The starting design is a 79-residue minibinder with three helices and a short strand, set against the LytTr DNA-binding domain protein from [Eubacterium] brachy. Its structures and the binding effects discussed here are all predictions from computer models, with nothing measured.

Target sequence: MLYFKKEGELHRVREAEVIYIQQLKRDVVFSTEKGEYSVKNYKIAGVENKLKENFFKCHSYMIVNTAKIDIVRPGEVVFENGSTVGMCRAASDRIRKELKTQNVLH

Starting binder: MITITRDELYDLLDALYEAHARSGAPGSATVDENGDIIIFEDNDDEEGFDAEFDRRWDRFEALAEANGIDPIDFVRNRR

Predicted structure:
Amino acid sequence: MLYFKKEGELHRVREAEVIYIQQLKRDVVFSTEKGEYSVKNYKIAGVENKLKENFFKCHSYMIVNTAKIDIVRPGEVVFENGSTVGMCRAASDRIRKELKTQNVLH
Amino acid sequence: MITITRDELYDLLDALYEAHARSGAPGSATVDENGDIIIFEDNDDEEGFDAEFDRRWDRFEALAEANGIDPIDFVRNRR
């Protein structure tokens, strides 16, 4: 369970509701099914080892929830909610390989 | 004379941004003893960010802007 503390409010988000996480200058941005949460003056490295299954760091500035991925194309990922994110082809290749590894375990 | 293609520019921008994102000390989050609860709050102190982290962003931003590219749009739409 993730909590975002904002101006005296506490916003609760399940890990399963997180779609992807990226570094944006000094901030880390969580794209979720409940909306976008930005943590100011934070680094993505502070997140990468605190999340449980299905989160995969495809490059230094992005972590994706592999359970939310619908389609992987060269340089692009399409998520279940229809949103997309672009990336370099090496990053999308790493995601594709990770998905094959997860499927092989079945 | 050195010239650069659009594809070479985009590769360089991606490499500079990756170097920025890799550098510096990580921020912290409060985690319970079982790792089941993670609390994120804004870090109002800038001590967790050294001059190297900011300088790498500045290099990335300068290259993007010199070529008419919005650095924020590049980050959000090309990764």
């Amino acid at each position: 369970m993730l909590y975002f503390k904002k101006e005296g409010e506490l916003h609760r988000v399940r890990e399963a509701e997180v779609i992807y996480i990226q570094q944006l200058k000094r901030d880390v941005v969580f794209s979720t099914e409940k909306g976008e949460y930005s943590v100011k003056n934070y680094k993505i490295a502070g997140v990468e080892n605190k999340l449980k299954e299905n989160f995969f760091k495809c490059h230094s500035y992005m972590i994706v929830n592999t359970a939310k991925i619908d389609i992987v194309r060269p340089g692009e990922v399409v998520f279940e909610n229809g949103s997309t994110v672009g990336m370099c082809r090496a990053a999308s290749d790493r995601i594709r390989k990770e998905l094959k590894t997860q499927n092989v375990l079945h | 004379m050195i010239t650069i293609t659009r594809d070479e520019l985009y590769d360089l921008l991606d490499a500079l941004y990756e170097a920025h994102a890799r550098s510096g000390a990580p921020g912290s989050a409060t985690v319970d003893e079982n790792g089941d609860i993670i609390i994120f709050e804004d870090n109002d102190d800038e001590e967790g960010f050294d001059a190297e982290f900011d300088r790498r962003w500045d290099r990335f931003e300068a290259l993007a802007e010199a070529n008419g590219i919005d650095p924020i749009d590049f980050v959000r739409n090309r990764r």

The binder's strand pairs with the target's N-terminal strand, and binder Phe40 rests in a hydrophobic patch formed by target Leu2, Phe4, Phe30, Val39, Tyr42 and Val47. The first helix lies against target Gln23, Ser60 and Tyr61. The second helix and the loop before it meet target Lys25, Arg26 and Lys43, while the third helix covers target Leu24. Each candidate is made from the working design, the best so far, and is compared with it.

We begin with Asp36Asn/Phe40Lys/Asp42Arg/Val75Ile, where the prediction is improved binding. The binder shifts and its strand slips by one residue: Ile37 takes over the backbone pairing with target Met1 and Tyr3, and Ile39 occupies the hydrophobic patch. Binder Lys40 now lies against target Lys5. Asn36 and Arg42 give up the aspartates' salt bridges to target Lys52 and Lys6, with Asn36 touching target Tyr3 and Arg42 making backbone hydrogen bonds to target Lys40 and Asn41. In the third helix, Ile75 adds contact with target Gln22.

The new register may suit the target better, though we cannot credit any one mutation. This candidate becomes the working design.

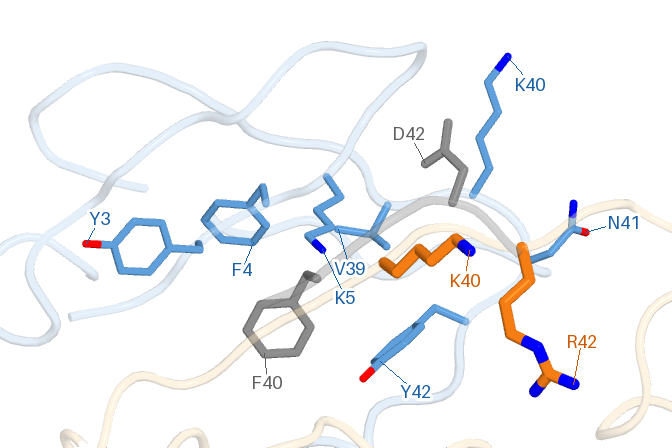
Phe40Lys and Asp42Arg near target Lys5, Lys40 and Asn41, with old side chains in gray, new ones in orange and target residues in blue. The close-ups each come from a single predicted structure, whose polar contacts are dashed; the description keeps to bonds found in a majority of the models.

Let's talk about Asp44Glu/Phe49Tyr/Ile75Leu/Arg76Pro. It is predicted to hurt binding. In the binder's long loop, Glu44 loses the hydrogen bonds to target Arg26 and Asn41, and Tyr49 fails to keep the phenylalanine's seat among target Arg26, Asn41, Tyr42 and Lys43. Leu75 only grazes the target. Pro76 finds target Tyr61, Met62 and Met87 but forfeits the salt bridge to target Glu36. The new contacts apparently do not repay the losses, and we keep the working design.

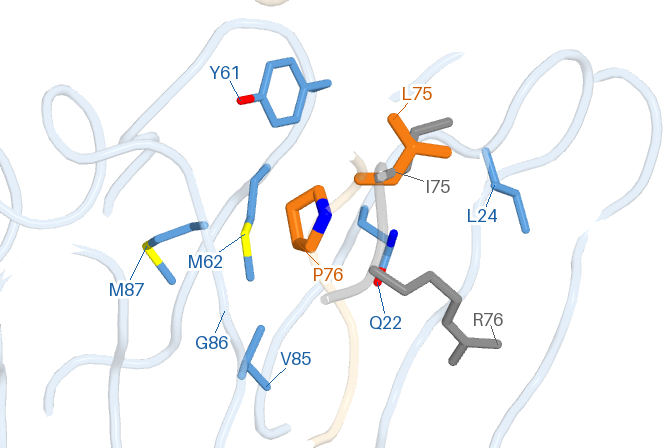
Arg76Pro and Ile75Leu near target Gln22, Leu24, Tyr61 and Met87.

If His20Phe/Ile37Val/Glu41Asp/Phe49Ser is applied, binding is expected to fall sharply. The model cannot place this candidate reliably, so we can reason only from the old contacts. Binder His20 donated a hydrogen bond to the backbone of target Lys25, which phenylalanine cannot do, and serine is too small to replace the ring of binder Phe49. Either loss could matter, as could shortening the side chains at 37 and 41. We discard the set.

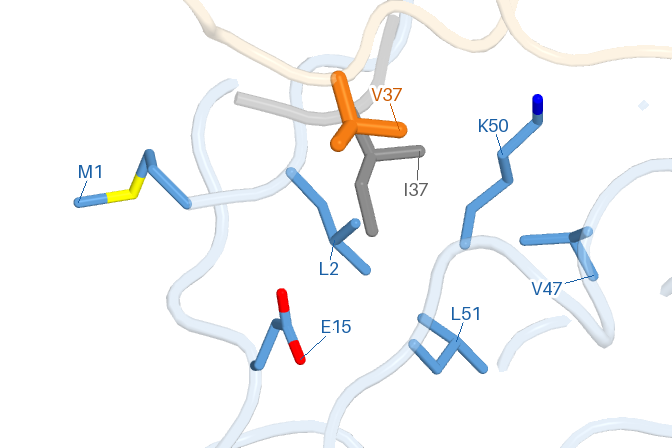
Ile37Val with target Met1, Leu2, Val47 and Lys50.

The Asn36Leu change is predicted to weaken binding and is dropped. This residue sits in the loop just before the binder's strand, and leucine touches target Tyr3 as asparagine did. Elsewhere, binder Ser28 loses its hydrogen bond to target Lys50, Ile37 loses contact with target Leu2, and Glu41 loses a salt bridge to target Lys6. A bulkier, hydrophobic residue may unsettle the approach to the strand.

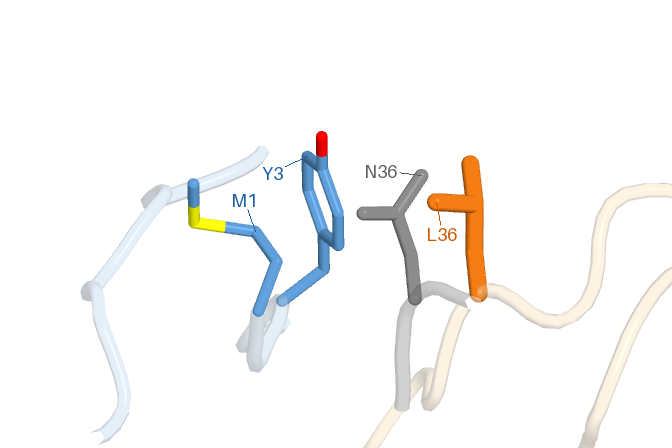
Asn36Leu beside target Met1 and Tyr3.

For Asn36Gly, the computed binding is about unchanged. Glycine only brushes target Met1 and Tyr3, so the asparagine's packing seems to contribute little. Taken with the leucine result, this suggests that position 36 offers no easy gain from hydrophobic contact. Asn36 stays.

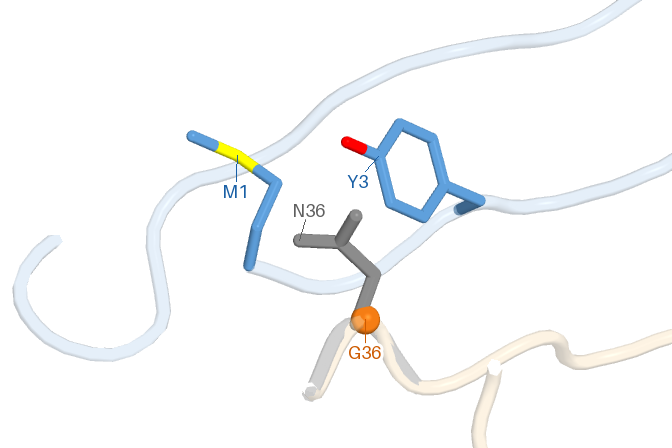
Asn36Gly beside target Met1 and Tyr3.

Now consider Ser23Thr/Glu41Asp, which is predicted to help binding. Just after the first helix, Thr23 keeps the serine's backbone hydrogen bond to target Lys43. Asp41 retains the salt bridge to target Lys6 and the hydrogen bond to the backbone of target Lys40. It loses the backbone pairing with target Lys5, but it no longer sits close to the negative charge of target Glu7.

Relief of that repulsion is a plausible explanation, although the two mutations are not separated. Both enter the working design.

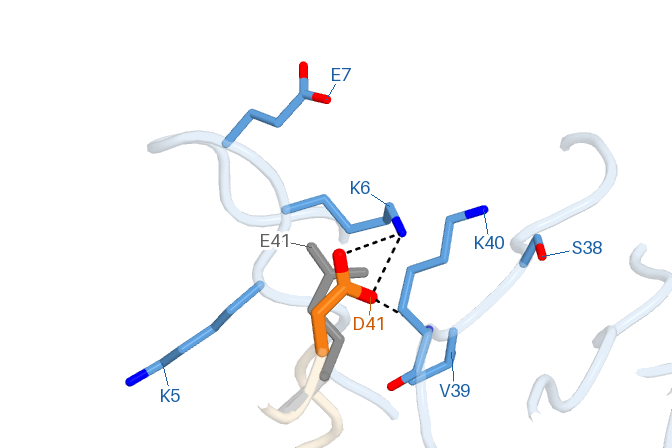
Glu41Asp among target Lys5, Lys6, Glu7 and Lys40.

If Ile37Val is applied alone, predicted binding stays roughly flat. Valine keeps the strand pairing with target Met1 and Tyr3 and the packing against target Lys50, losing only the contact with target Leu2. Both residues are β-branched and suit a strand, which probably makes them interchangeable here. It also makes Val37 an unlikely cause of the earlier failure in combination. We retain Ile37.

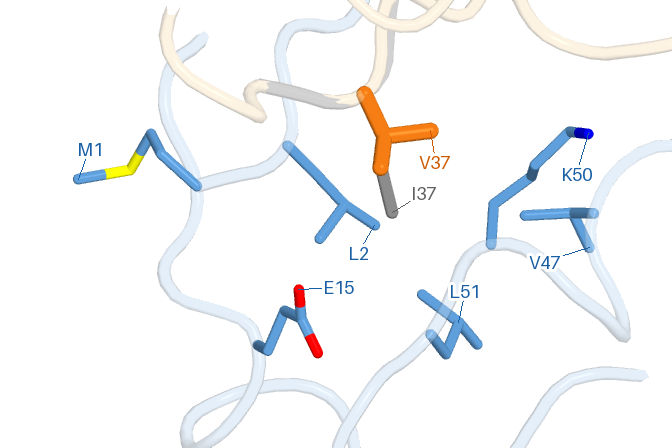
Ile37Val with target Met1, Leu2 and Lys50.

The Lys40Leu change hurts binding in the model. At this stage binder Lys40 makes only glancing contacts, whereas leucine packs against target Lys5. However, its binder neighbors lose ground: Ile39 parts from target Leu2, and Asp41 loses its salt bridge to target Lys6. The added contact seems to come at their expense, so the lysine remains.

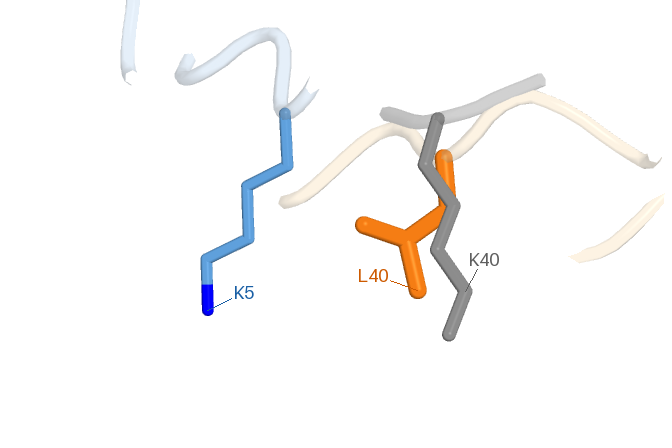
Lys40Leu beside target Lys5.

With Glu18Ala, the prediction is stronger binding. In the first helix, the glutamate formed hydrogen bonds with target His59 and Ser60. Alanine instead packs on target Tyr61 and bonds to target Ser60 through its backbone, while neighboring binder Tyr17 gains a hydrogen bond to target Gln22 and loses one to the backbone of target Lys25.

Why might giving up side-chain hydrogen bonds pay? Burying a carboxylate costs it its water, and a small, helix-favoring residue may let the helix settle more comfortably. Ala18 is carried forward.

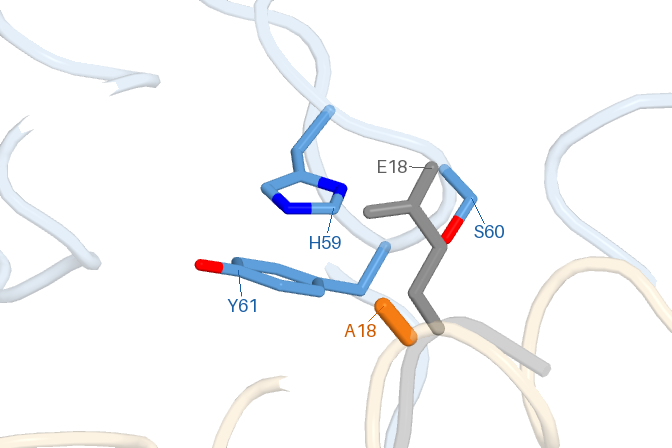
Glu18Ala facing target His59, Ser60 and Tyr61.

Let's look at Ile39Phe. It is expected to help binding. This strand residue already pairs with target Tyr3 and Lys5 and packs on target Leu2, Phe4, Phe30, Val39 and Tyr42. Phenylalanine keeps all of that and also reaches target Val47. Binder Pro26, Lys40 and Asn43 gain backbone hydrogen bonds to target Gly46, Tyr42 and Asn41, respectively.

The ring probably fills the patch more completely. Notice that the starting design also placed a phenylalanine here, from position 40. Phe39 joins the working design.

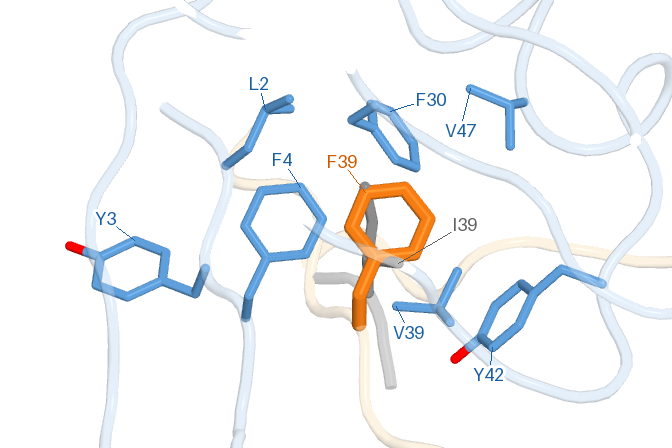
Ile39Phe with target Leu2, Phe4, Phe30, Val39, Tyr42 and Val47.

If we apply Asp44Pro/Arg78Trp, predicted binding goes down steeply. Pro44 touches target Asn41 but loses the hydrogen bonds to it and to target Arg26. Near the binder's C-terminus, Trp78 packs along target Gly86, Met87 and Cys88 but lacks the arginine's hydrogen bond to target Tyr61. Binder Asp14 also loses its bond to that tyrosine. Polar contacts suffer at both sites, so the blame cannot be assigned from this pair, and neither mutation is kept.

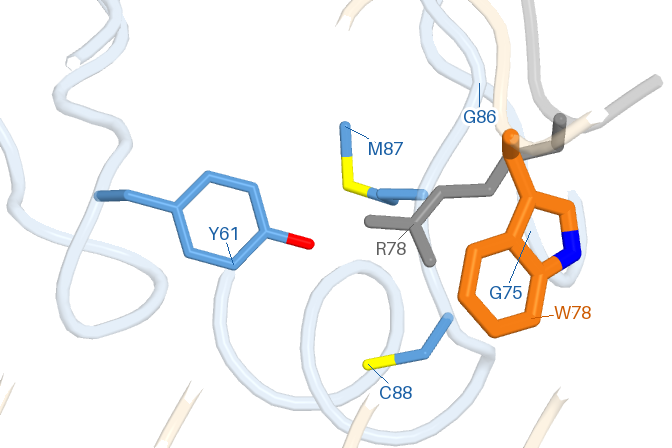
Arg78Trp near target Tyr61, Gly86, Met87 and Cys88.

The Asp14Thr/Ala29Ser/Glu46Leu/Trp57Phe change is predicted to hurt binding badly. Thr14 keeps contact with target Cys88 but loses the aspartate's hydrogen bonds to target His59 and Tyr61. Ser29 trades a backbone bond with target Gly46 for bonds to target Tyr42 and Lys50. Leu46 packs on target Asn41, and Phe57 touches target Lys25 as the tryptophan did. The loss at position 14 is a reasonable suspect, though it is not isolated. The working design stands.

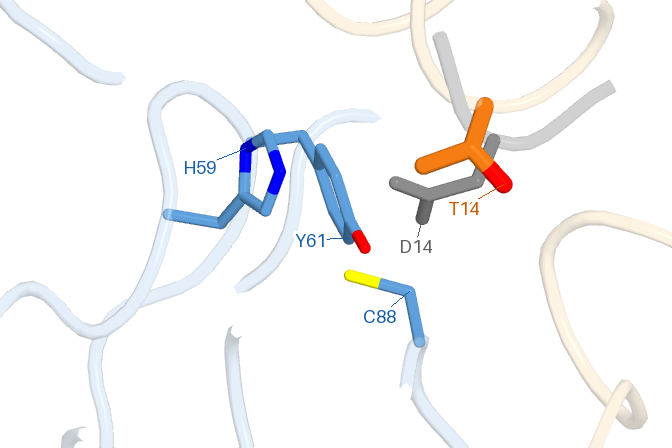
Asp14Thr facing target His59, Tyr61 and Cys88.

For Arg78Trp by itself, the prediction is much weaker binding, so this mutation is sufficient for a large loss without Pro44. Again the indole extends to target Cys88, and again target Tyr61 loses its hydrogen bonds to both binder residues 78 and 14. Binder Asp14 also leaves target Cys88 and bonds to target Ser60 instead. We can infer that the bulky ring disrupts a polar network that is worth more than the extra packing. Arg78 stays.

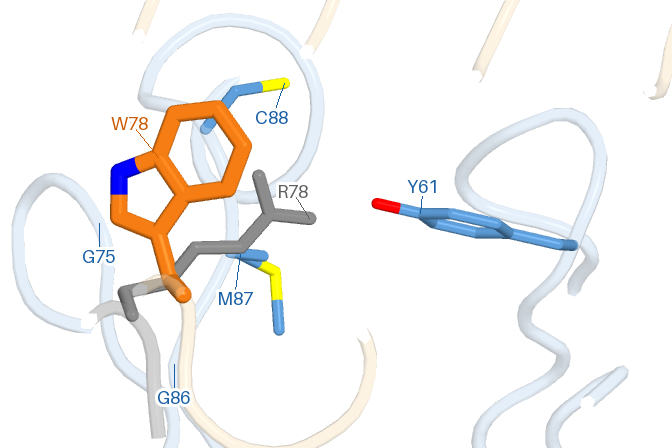
Arg78Trp near target Tyr61, Gly86, Met87 and Cys88.

Let's talk about Pro26Ala/Phe39Val/Lys40Phe/Glu46Asp. In the model it hurts binding severely. Ala26 loses the proline's contacts with target Ala45 and Gly46. Val39 no longer reaches target Leu2 or Val47 and loses the pairing with target Lys5. Phe40 lies against that lysine, outside the hydrophobic patch, and Asp46 gains a hydrogen bond to target Asn41. An underfilled patch would fit what we learned from Ile39Phe, but the other mutations may contribute. We set this candidate aside.

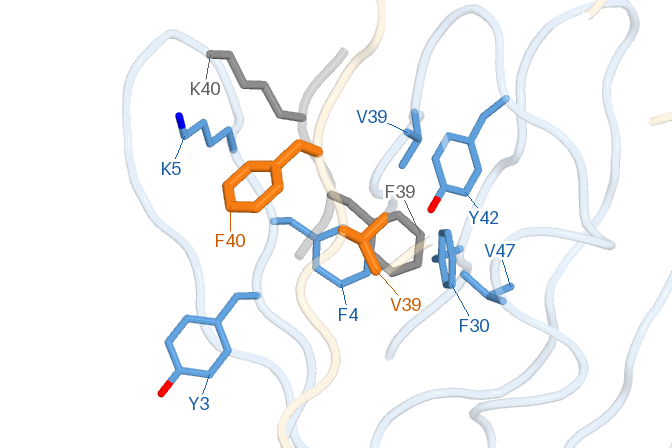
Phe39Val and Lys40Phe with target Phe4, Lys5, Phe30, Tyr42 and Val47.

If Ile37Val is applied now, with Ala18 and Phe39 in place, binding is again expected to stay about level. This time valine preserves all of the isoleucine's contacts, including target Leu2. The extra methyl group appears dispensable, but removing it brings no clear gain, so Ile37 remains.

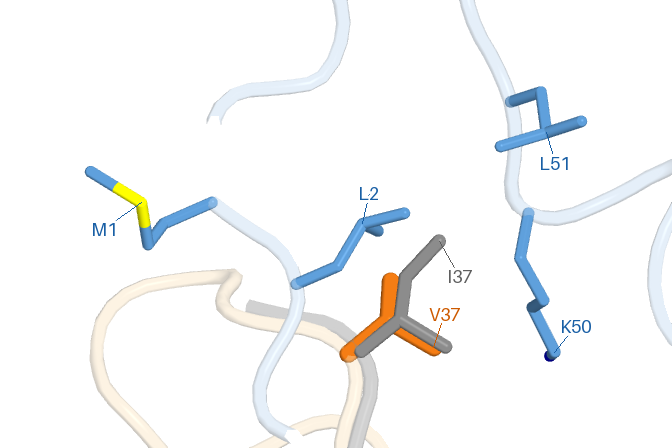
Ile37Val with target Met1, Leu2, Lys50 and Leu51.

The Ile72Leu change is roughly neutral for predicted binding. Both isomers pack from the third helix onto target Leu24, with small gains and losses elsewhere. This contact seems indifferent to where the side chain branches, and the working design is unchanged.

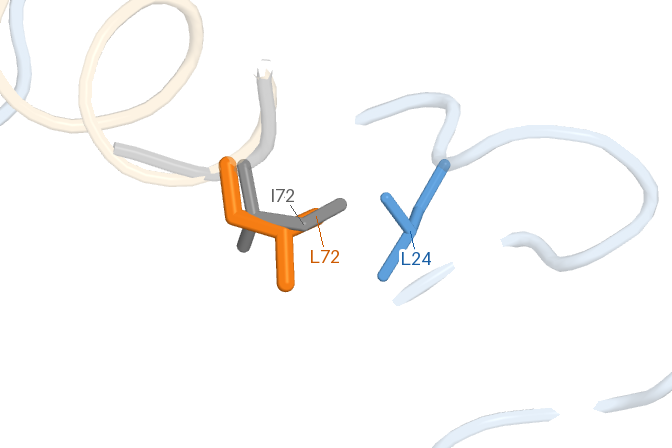
Ile72Leu beside target Leu24.

For Ile37Ala/Arg42Asp/Phe49Asp/Ile75Ala, the computed binding is weaker. Ala37 and Ala75 keep their backbone hydrogen bonds, although Ala37 loses target Leu2. Asp42 gives up the bonds to target Lys40 and Asn41, and Asp49 makes no lasting contact where the phenylalanine was well seated. Although this face of the target is rich in lysine and arginine, the added negative charges form no salt bridges, and probably cannot make up for lost packing. None of these is adopted.

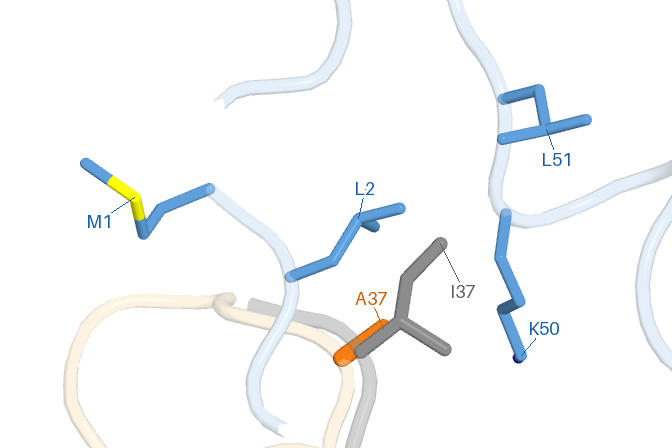
Ile37Ala with target Met1, Leu2, Lys50 and Leu51.

Now take Tyr17Asp/Ile37Asn/Ile38Asp/Asp54Phe. It is predicted to hurt binding greatly, and no dependable bound structure emerges. Binder Tyr17 had bonded to target Gln22 and Gln23 and packed on target Tyr61, while Asp54 formed a salt bridge with target Arg26. Ile37 and Ile38 lay along the target's first strand, and their replacements are both polar and poor strand formers. Several anchors are probably lost at once, and the candidate is rejected.

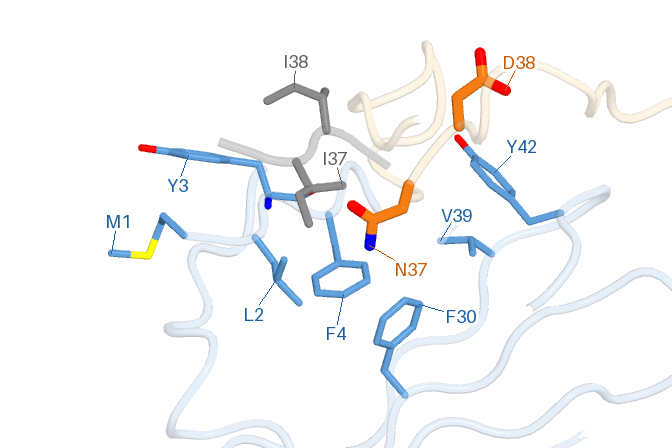
Ile37Asn and Ile38Asp, laid onto the working design's pose, near target Met1, Leu2 and Tyr3.

The best design overall is therefore the one reached with Ile39Phe, carrying Glu18Ala/Ser23Thr/Asp36Asn/Ile39Phe/Phe40Lys/Glu41Asp/Asp42Arg/Val75Ile. It is predicted to bind far better than the start, and its interface is modelled with confidence.

Final binder: MITITRDELYDLLDALYAAHARTGAPGSATVDENGNIIFKDRNDDEEGFDAEFDRRWDRFEALAEANGIDPIDFIRNRR

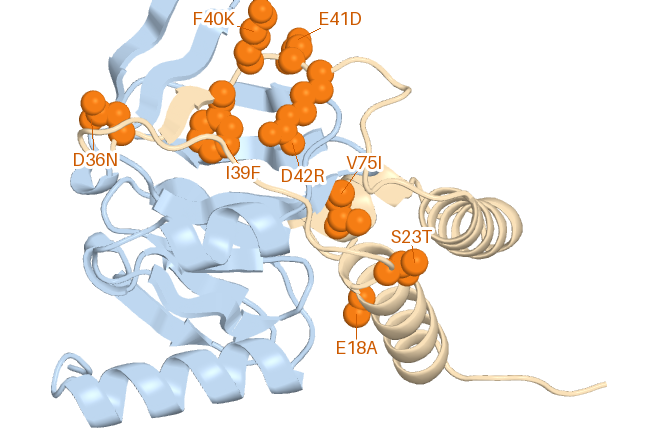
The final complex, with the target in pale blue, the binder in pale orange and the side chains that differ from the start as orange spheres.

What does this target want from a binder? The predictions favor a strand paired with target Met1, Tyr3 and Lys5, with isoleucine or valine at binder position 37 and phenylalanine at 39 to fill the hydrophobic patch. Around target Ser60 and Tyr61, they favor a small alanine at binder position 18 and an intact hydrogen-bond network from binder Asp14 and Arg78. Position 72 accepts either isoleucine or leucine.

On less direct evidence, since these residues change only in combination, the predictions favor keeping binder Tyr17, His20 and Phe49, the salt bridge from binder Asp54 to target Arg26, and a short acidic residue at 41, clear of target Glu7. They disfavor leucine at binder positions 36 and 40 and tryptophan at 78. In these models, hydrophobic bulk pays off in the patch beside the paired strand, and tends to cost where it disturbs nearby polar contacts.